The target is a DUF721 domain-containing protein. The site was a largely helical surface mixing hydrophobic and polar side chains, and the binder was an antibody Fv. Structures and binding effects were all computed, with no experimental measurement behind them.

Target sequence: MLDGLLESVIAELGAGQKLAECRARMVWEEAVGPALAQHARPLRVRRGQLEIAVPSAVWRTQLSFMQQDIIARINQLLGSEVVKGLRLLNQTESEDV

Starting Fv: VH: QVQLVQSGGEVKKPGASVKVSCKASGYTSDISLSSWVRQAPGQGLEWMGWILVGFDFTNYEQKFQGRVTMTTDTSTGTAYMELRSLTSDDTAVYYCARNNFFPEEERYDGGMDVWGQGTTVTVSS VL: DIQLTQSPDSLAVSLGERATINCKSSQSLLHSEHNVDVLAWYQQKPGQPPKLLIYWASTRASGVPDRFSGSGSGTDFTLTISSLQAEDVAVYYCQQELSTPYTFGGGTKVDIK

Predicted starting complex, target first:
């Protein structure tokens, strides 16, 4: 069945994408340093958007104007263009189960 | 009302290092992006890098990577830029500059609205 | 890296006349999230640090006279001094802050004719 082969290729692509998204969260502290990471915590990646919990409005504003530099650092550490943008959320320590 | 006051001019020999300080007065923000810009005699402005003041988050222009270190001392509100392995090509005026932040308005303007007076570094044999 | 090309390199303008300085970027300077072009203009007089005139392409900084205006978008930007005054003799620089390195244009020297 053509659908079975296509589904296997999509699953491999999906697993590779999921792994890259996990690595994006894992390299956050290396990308921005431990001090900044205490004010801005990675949550998840959705559709190329790295969602970051940033409860301080001042921090969200500052980070939004550093966005392209942060994205470049993350993708350089990953070795590929996984993250397309940052989404800065007004959340405190949220859990993504 | 924010002022940036830089350390005084220095004369250095080739191969030495220089460390320029930039102290904010009248400035109470615990978040600011401090850029360092230099200008060789008769030349234009050259961006060297920035540091997020109070943090170890830096970005250096490629030609200075490995020779420059930017740091801050949060207890004094002072930013530092150290340039190592100086050559005569490093003779310039070195400026610190910051984005303007308005805490009462929670507003963050673009551009570098606050500049230090400049520090002249002369590298001569 | 984003390159900025200013033109002309120098110009001489009669007192009270219009001065026009152009800055061209090798890439779009539009910040898509904030929907602003991240370009600034600075004035520098001899022996002084640069002074911010315009940010985000067209917003005048506090205390900057109305005769200074910025325009343009994307890759093409203009600084206009509508009625040149004696104190406006300086070198003018554009700068982008969209992406590091935060490059400057080469500068434009403005003199009284």
């Amino acid at each position: 069945m053509l659908d079975g082969l296509l589904e296997s290729v999509i699953a491999e692509l999906g697993a590779g994408q999921k792994l890259a998204e996990c690595r994006a969260r894992m390299v956050w502290e290396e990308a921005v340093g431990p001090a900044l990471a205490q004010h801005a915590r990675p949550l998840r990646v959705r559709r190329g958007q790295l969602e970051i919990a940033v409860p301080s409005a001042v921090w969200r504003t500052q980070l939004s104007f550093m966005q392209q530099d942060i994205i470049a650092r993350i993708n350089q550490l990953l070795g590929s263009e996984v993250v397309k943008g940052l989404r800065l959320l007004n959340q405190t320590e949220s859990e993504d189960v | 009302q924010v002022q940036l006051v830089q350390s005084g001019g220095e004369v250095k020999k080739p191969g030495a290092s220089v460390k320029v300080s930039c102290k904010a007065s009248g400035y109470t923000s615990d978040i600011s992006l401090s850029s360092w810009v230099r200008q060789a005699p008769g030349q234009g402005l050259e961006w060297m890098g920035w540091i997020l003041v109070g943090f170890d988050f830096t970005n250096y222009e490629q030609k200075f990577q490995g020779r420059v270190t930017m740091t801050t001392d949060t207890s004094t509100g002072t930013a530092y830029m150290e340039l190592r392995s100086l050559t005569s090509d490093d003779t310039a005026v070195y400026y610190c500059a910051r984005n303007n932040f308005f805490p009462e308005e929670e507003r963050y303007d673009g551009g570098m609205d606050v500049w230090g007076q400049g520090t002249t570094v002369t590298v001569s044999s | 890296d984003i390159q900025l090309t200013q033109s002309p390199d120098s110009l001489a303008v009669s007192l009270g006349e219009r001065a026009t300085i152009n800055c061209k970027s090798s890439q779009s300077l539009l910040h898509s999230e904030h929907n602003v072009d991240v370009l600034a203009w600075y004035q520098q007089k001899p022996g002084q640090p640069p002074k911010l005139l315009i940010y985000w392409a067209s917003t005048r900084a506090s205390g900057v006279p109305d005769r200074f205006s910025g325009s343009g978008s994307g890759t093409d930007f203009t600084l206009t001094i509508s009625s040149l005054q004696a104190e406006d003799v300086a070198v003018y620089y554009c700068q982008q802050e969209l992406s590091t390195p935060y490059t400057f244009g080469g500068g434009t020297k403005v003199d009284i004719k």

Numbering runs sequentially along each chain. Binder residues are marked HC (heavy chain) or LC (light chain), and unmarked residues belong to the target. Each variant was built on and compared with the parent, the best design up to that point.

## Variant 1: HC 55

HC p.Phe55Tyr was evaluated for its predicted effect on binding, and the call was favorable. This CDR-H2 ring still lay against Ala35, Leu36, His39 and Trp59, and now also hydrogen-bonded to His39, presumably through its added hydroxyl. Asp69 gained a hydrogen bond from HC Asn59 and lost one to the backbone of LC Thr100. The variant became the parent.

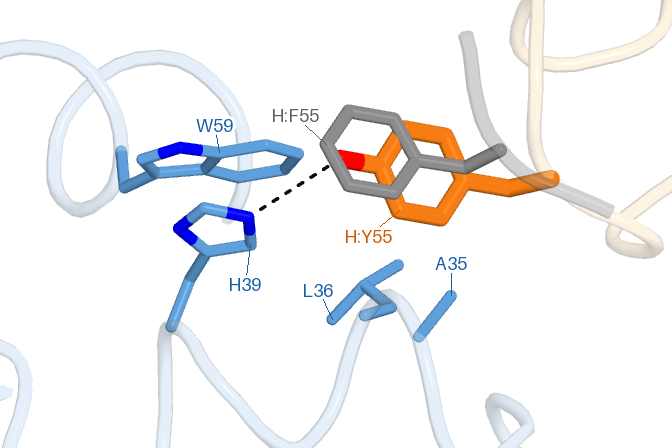
HC p.Phe55Tyr beside Ala35, Leu36, His39 and Trp59, with the old side chain gray, the new one orange and target residues blue. Dashes in these pictures mark polar contacts in a single prediction; the description keeps to bonds found in a majority of the models.

## Variant 2: LC 33

For LC p.Glu33Phe, the computed effect on binding was unfavorable. The CDR-L1 glutamate had only grazed Ser64, whereas phenylalanine rested against it. A small polar residue probably offered a hydrophobic ring little reward.

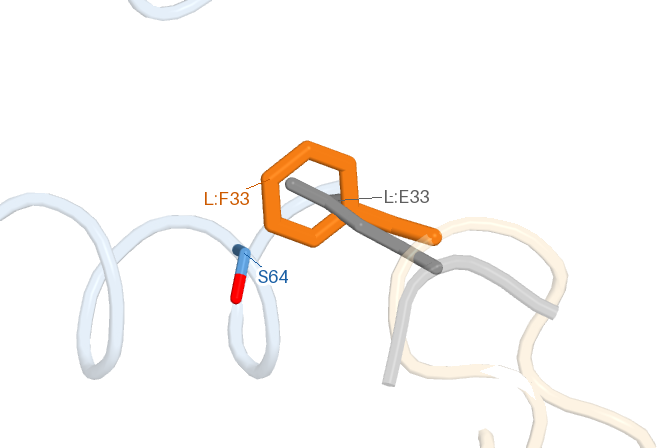
LC p.Glu33Phe beside Ser64.

## Variant 3: HC 57

The HC p.Phe57Trp variant was compared with the parent, and its predicted binding was judged worse. In CDR-H2, phenylalanine had nestled against Val32, Met66, Ile70 and Arg73. The variant could not be placed reliably, so the idea that tryptophan was too bulky remained an inference.

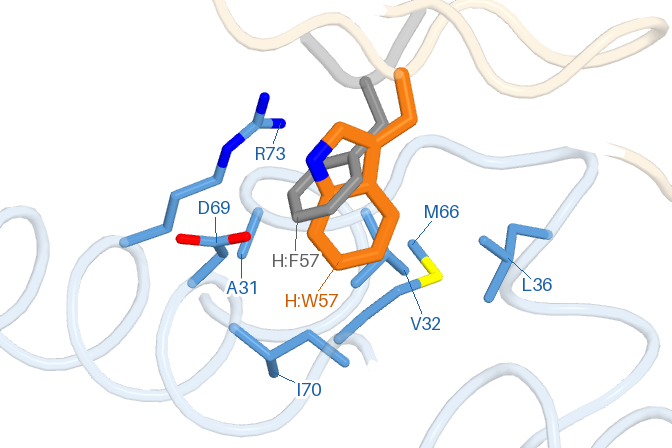
HC p.Phe57Trp among Val32, Met66, Ile70 and Arg73.

## Variant 4: HC 57

HC p.Phe57Leu drew a strongly unfavorable binding prediction, again without a dependable pose. Leucine is hydrophobic but lacks a broad, flat face. With both larger and smaller replacements faring poorly, this mostly nonpolar patch seemed to require phenylalanine's shape.

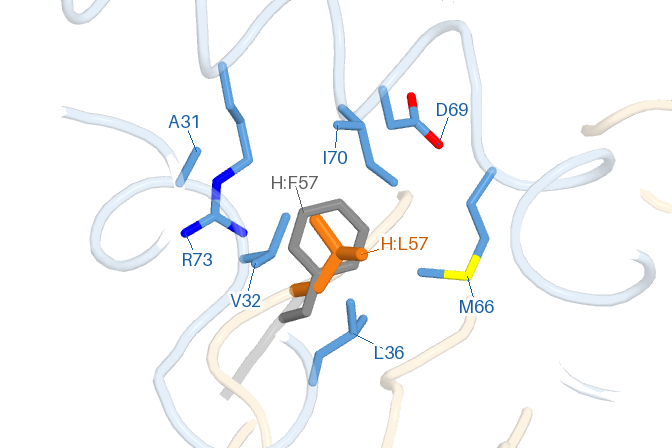
HC p.Phe57Leu among Val32, Met66, Ile70 and Arg73.

## Variant 5: HC 101 and 102

The joint effect of HC p.Phe101Val and HC p.Phe102Tyr on binding was computed as favorable. In CDR-H3, the smaller valine kept the contact with Val58 but gave up Thr61, while neither ring at HC 102 steadily touched the target. HC Tyr108 gained contact with Gln62, suggesting that the loop had resettled. This comparison could not divide the credit, and both mutations were carried forward.

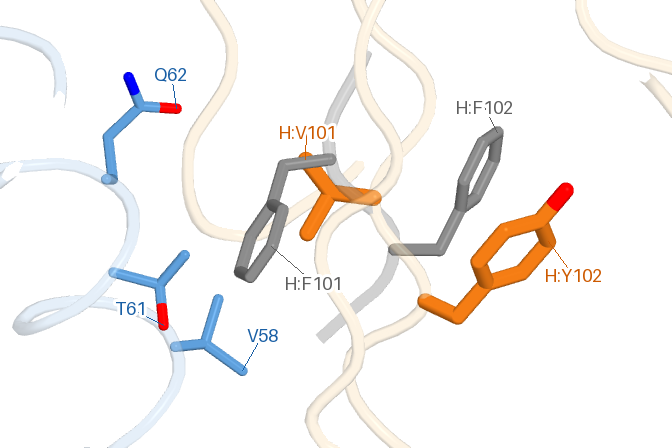
HC p.Phe101Val and HC p.Phe102Tyr near Val58, Thr61 and Gln62.

## Variant 6: HC 101 and LC 99

With HC p.Val101Ile and LC p.Ser99Ile together, predicted binding was judged about equivalent. HC 101 switched from Val58 to Gln62, and in CDR-L3, LC 99 traded a hydrogen bond to Gln68 for nonpolar contact with it. Asp69 lost its contacts with HC Trp50, HC Phe57 and HC Asn59. New packing may have offset these losses, but the parent stayed.

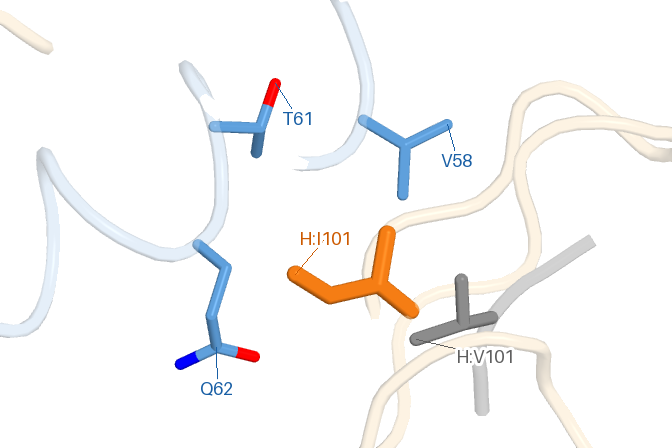
HC p.Val101Ile near Val58, Thr61 and Gln62.

## Variant 7: LC 102

LC p.Tyr102Leu was evaluated, and the predicted effect on binding was unfavorable. The CDR-L3 tyrosine had only brushed Phe65, and leucine made no lasting target contact. HC Trp50 also came away from Asp69, so the tyrosine may have helped position other binder residues.

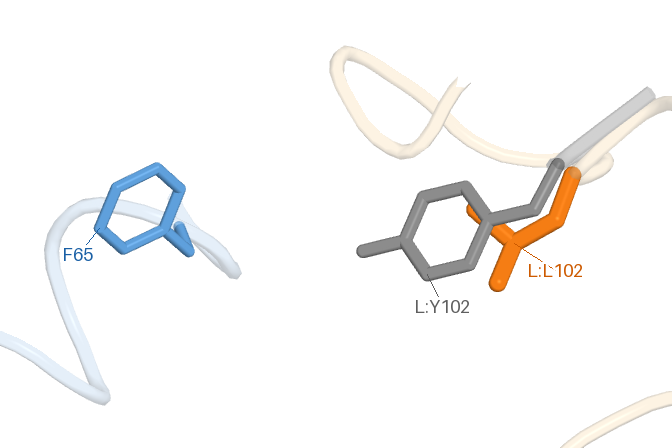
LC p.Tyr102Leu near Phe65.

## Variant 8: HC 31 and 57

For HC p.Ile31Thr with HC p.Phe57Leu, the computed effect was strongly unfavorable, and no reliable pose emerged. The CDR-H1 isoleucine had covered Val58, Trp59 and Gln62, a surface probably less suited to polar threonine. However, leucine at HC 57 had already fared very poorly alone, leaving threonine's share unknown.

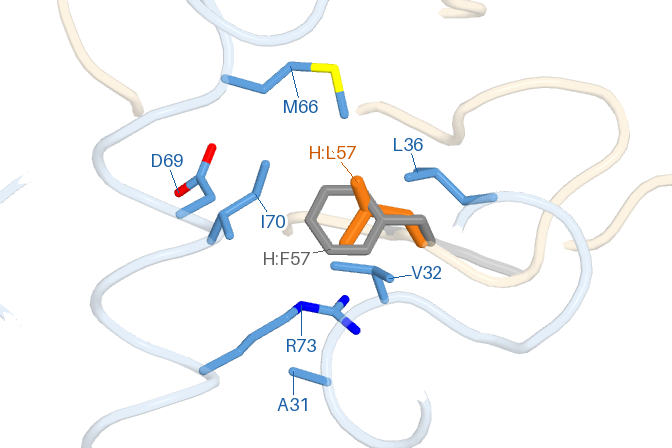
HC p.Phe57Leu near Val32, Met66, Asp69, Ile70 and Arg73, with the variant laid onto the parent's pose.

## Variant 9: HC 52 and 57

The variant combining HC p.Leu52Phe and HC p.Phe57Val was predicted to bind far worse than the parent, and its placement was uncertain. The CDR-H2 leucine had fitted against Leu36, Trp59 and Met66. A ring there may have crowded them, while valine likely underfilled the neighboring patch at HC 57; the two effects could not be separated.

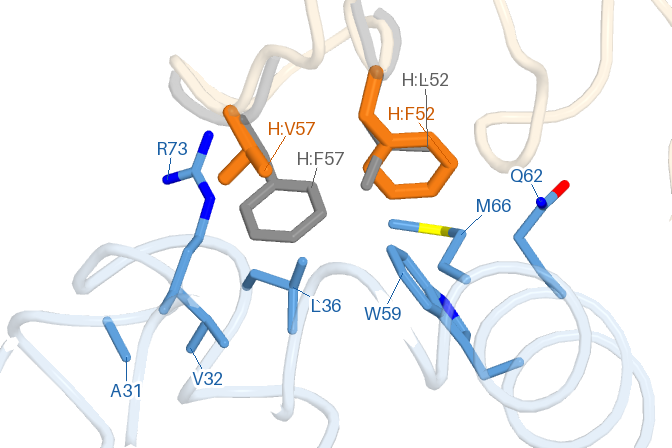
HC p.Leu52Phe and HC p.Phe57Val near Val32, Leu36, Trp59 and Met66, with the variant laid onto the parent's pose.

## Variant 10: HC 55 and 56

HC p.Tyr55Val and HC p.Asp56Trp were assessed together, and the prediction was strongly unfavorable. Valine lacked both the ring and the hydroxyl that had engaged His39, and tryptophan added bulk where aspartate had only skimmed Arg73. Without a trustworthy pose, either remained a possible cause.

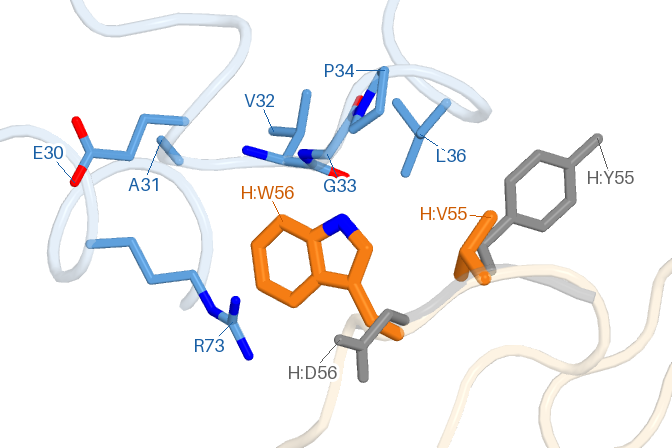
HC p.Tyr55Val and HC p.Asp56Trp near Val32, Leu36 and Arg73, with the variant laid onto the parent's pose.

## Variant 11: HC 55 and 108

The computed effect of HC p.Tyr55Arg plus HC p.Tyr108Thr was strongly unfavorable, with no convincing placement. Two interface rings went at once, the second having spanned Thr61, Gln62 and Phe65 from CDR-H3. Charged arginine plausibly suited Leu36 and Trp59 poorly, and threonine has little reach, but neither was tested alone.

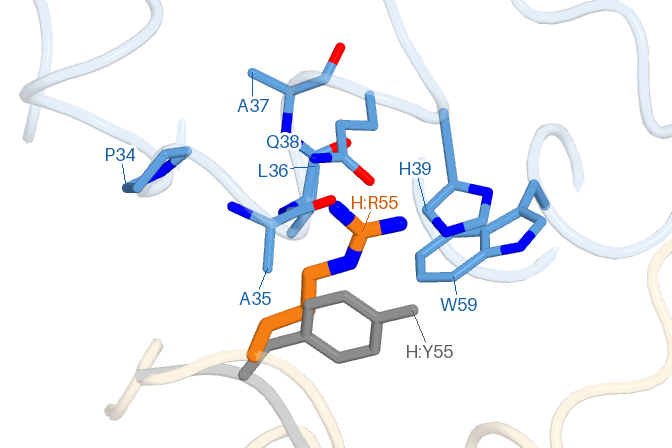
HC p.Tyr55Arg near Ala35, Leu36, His39 and Trp59, with the variant laid onto the parent's pose.

## Variant 12: HC 55

The HC p.Tyr55Phe reversion was judged worse than the parent in predicted binding. The ring kept its neighbors but lost the hydrogen bond to His39, and HC Phe57 lost contact with Asp69. This mirrored variant 1 and supported a role for the hydroxyl.

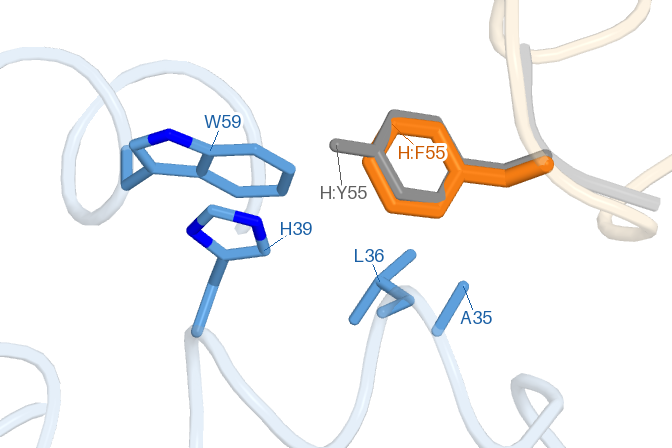
HC p.Tyr55Phe beside Ala35, Leu36, His39 and Trp59.

## Variant 13: LC 34

LC p.His34Gln was evaluated for its predicted effect on binding, and the call was strongly favorable. Like histidine, the CDR-L1 glutamine hydrogen-bonded to Ser64 and leaned on Phe65, but it did not touch Thr61. HC Glu106 gained contact with Ala57. A flexible amide may have fitted more comfortably, though the contacts did not explain so large a gain. This became the parent.

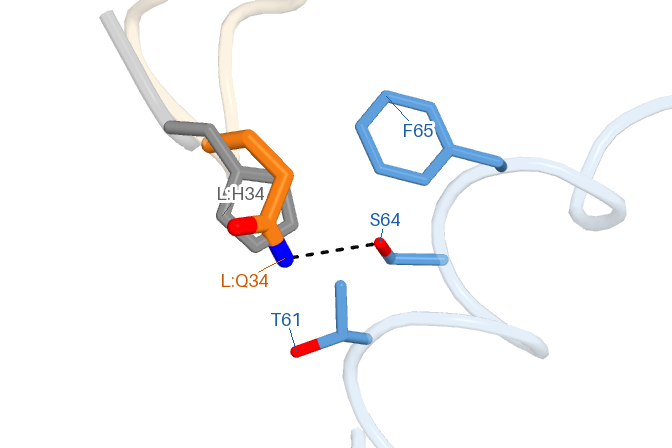
LC p.His34Gln beside Thr61, Ser64 and Phe65.

## Variant 14: HC 100

For HC p.Asn100Met, the computed effect on binding was strongly unfavorable. Neither side chain steadily touched the target, yet HC Glu106 left Ala57, HC Tyr108 lost a hydrogen bond to Gln62, and LC Val38 left Phe65. The small polar asparagine may have held CDR-H3 in shape.

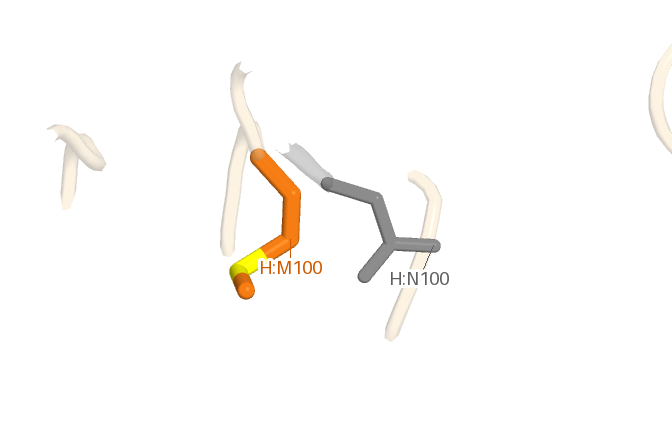
HC p.Asn100Met, with the parent laid onto the new pose and no target residue close enough to draw.

## Variant 15: HC 102

The HC p.Tyr102Phe reversion was predicted to bind worse than the parent. Tyrosine's faint contact with Val58 disappeared, as did those of HC Trp50 with Asp69, HC Glu106 with Ala57 and LC Trp56 with Phe65. The hydroxyl thus seemed to help indirectly, and may have contributed to variant 5.

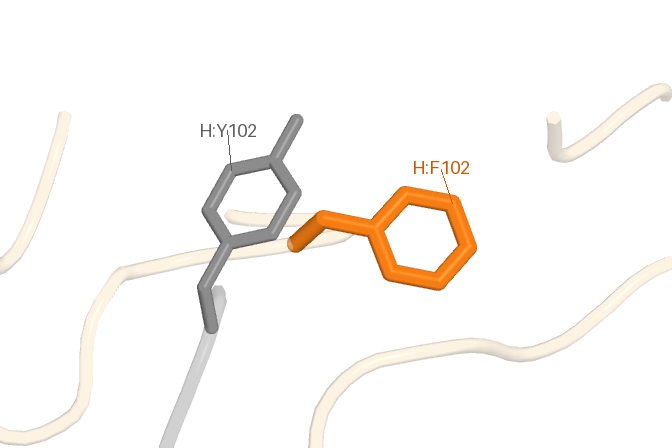
HC p.Tyr102Phe, with the parent laid onto the new pose and no target residue close enough to draw.

## Variant 16: HC 101 and LC 33

HC p.Val101Phe with LC p.Glu33Phe received a strongly unfavorable prediction. The HC ring regained Thr61 alongside Val58, while the LC ring met Ser64 at the cost of glutamate's hydrogen bond to Gln67 in this parent. LC Thr100 gained packing against Asp69, but HC Leu52 left Leu36 and HC Tyr108 lost its hydrogen bond to Gln62. Variant 2 implicated the LC mutation, while the HC mutation's share stayed unresolved.

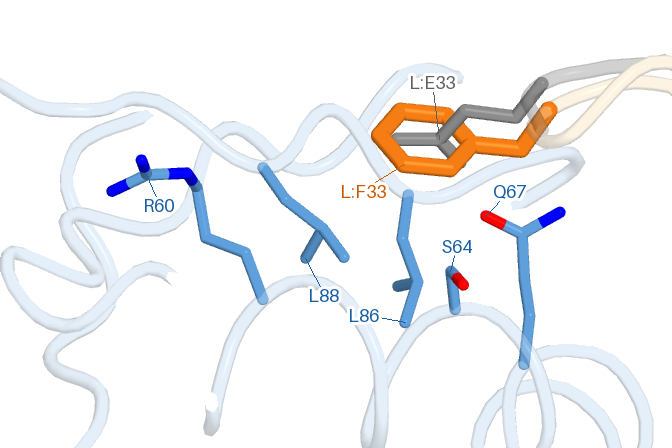
LC p.Glu33Phe near Ser64 and Gln67.

## The resulting design

The best design was variant 13, carrying HC p.Phe55Tyr, HC p.Phe101Val, HC p.Phe102Tyr and LC p.His34Gln. It was predicted to bind far better than the start, with moderate confidence in the modelled interface.

Final Fv: VH: QVQLVQSGGEVKKPGASVKVSCKASGYTSDISLSSWVRQAPGQGLEWMGWILVGYDFTNYEQKFQGRVTMTTDTSTGTAYMELRSLTSDDTAVYYCARNNVYPEEERYDGGMDVWGQGTTVTVSS VL: DIQLTQSPDSLAVSLGERATINCKSSQSLLHSEQNVDVLAWYQQKPGQPPKLLIYWASTRASGVPDRFSGSGSGTDFTLTISSLQAEDVAVYYCQQELSTPYTFGGGTKVDIK

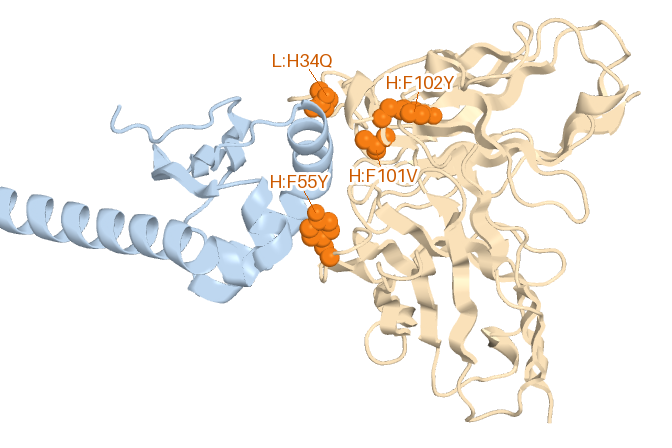
The final complex, with the target pale blue, the binder pale orange and side chains that differ from the start as orange spheres.

## What the target asked of a binder

The predictions favored a close hydrophobic fit from CDR-H2: phenylalanine at HC 57 against Val32, Met66 and Ile70, and tyrosine at HC 55 covering Leu36 and Trp59 while hydrogen-bonding to His39. HC Ile31, HC Trp50, HC Leu52 and HC Tyr108 supplied further packing, though none was varied alone, and a compact valine sufficed at HC 101 beside Val58.

Around Ser64 and Gln67, the predictions favored polar partners, namely glutamine at LC 34 and glutamate at LC 33. They also favored keeping HC Asn100, HC Tyr102 and LC Tyr102, despite little or no direct target contact. The changes to avoid were resizing HC Phe57, removing the hydroxyl at HC 55, putting phenylalanine at LC 33 and treating those apparent supporting residues as free positions.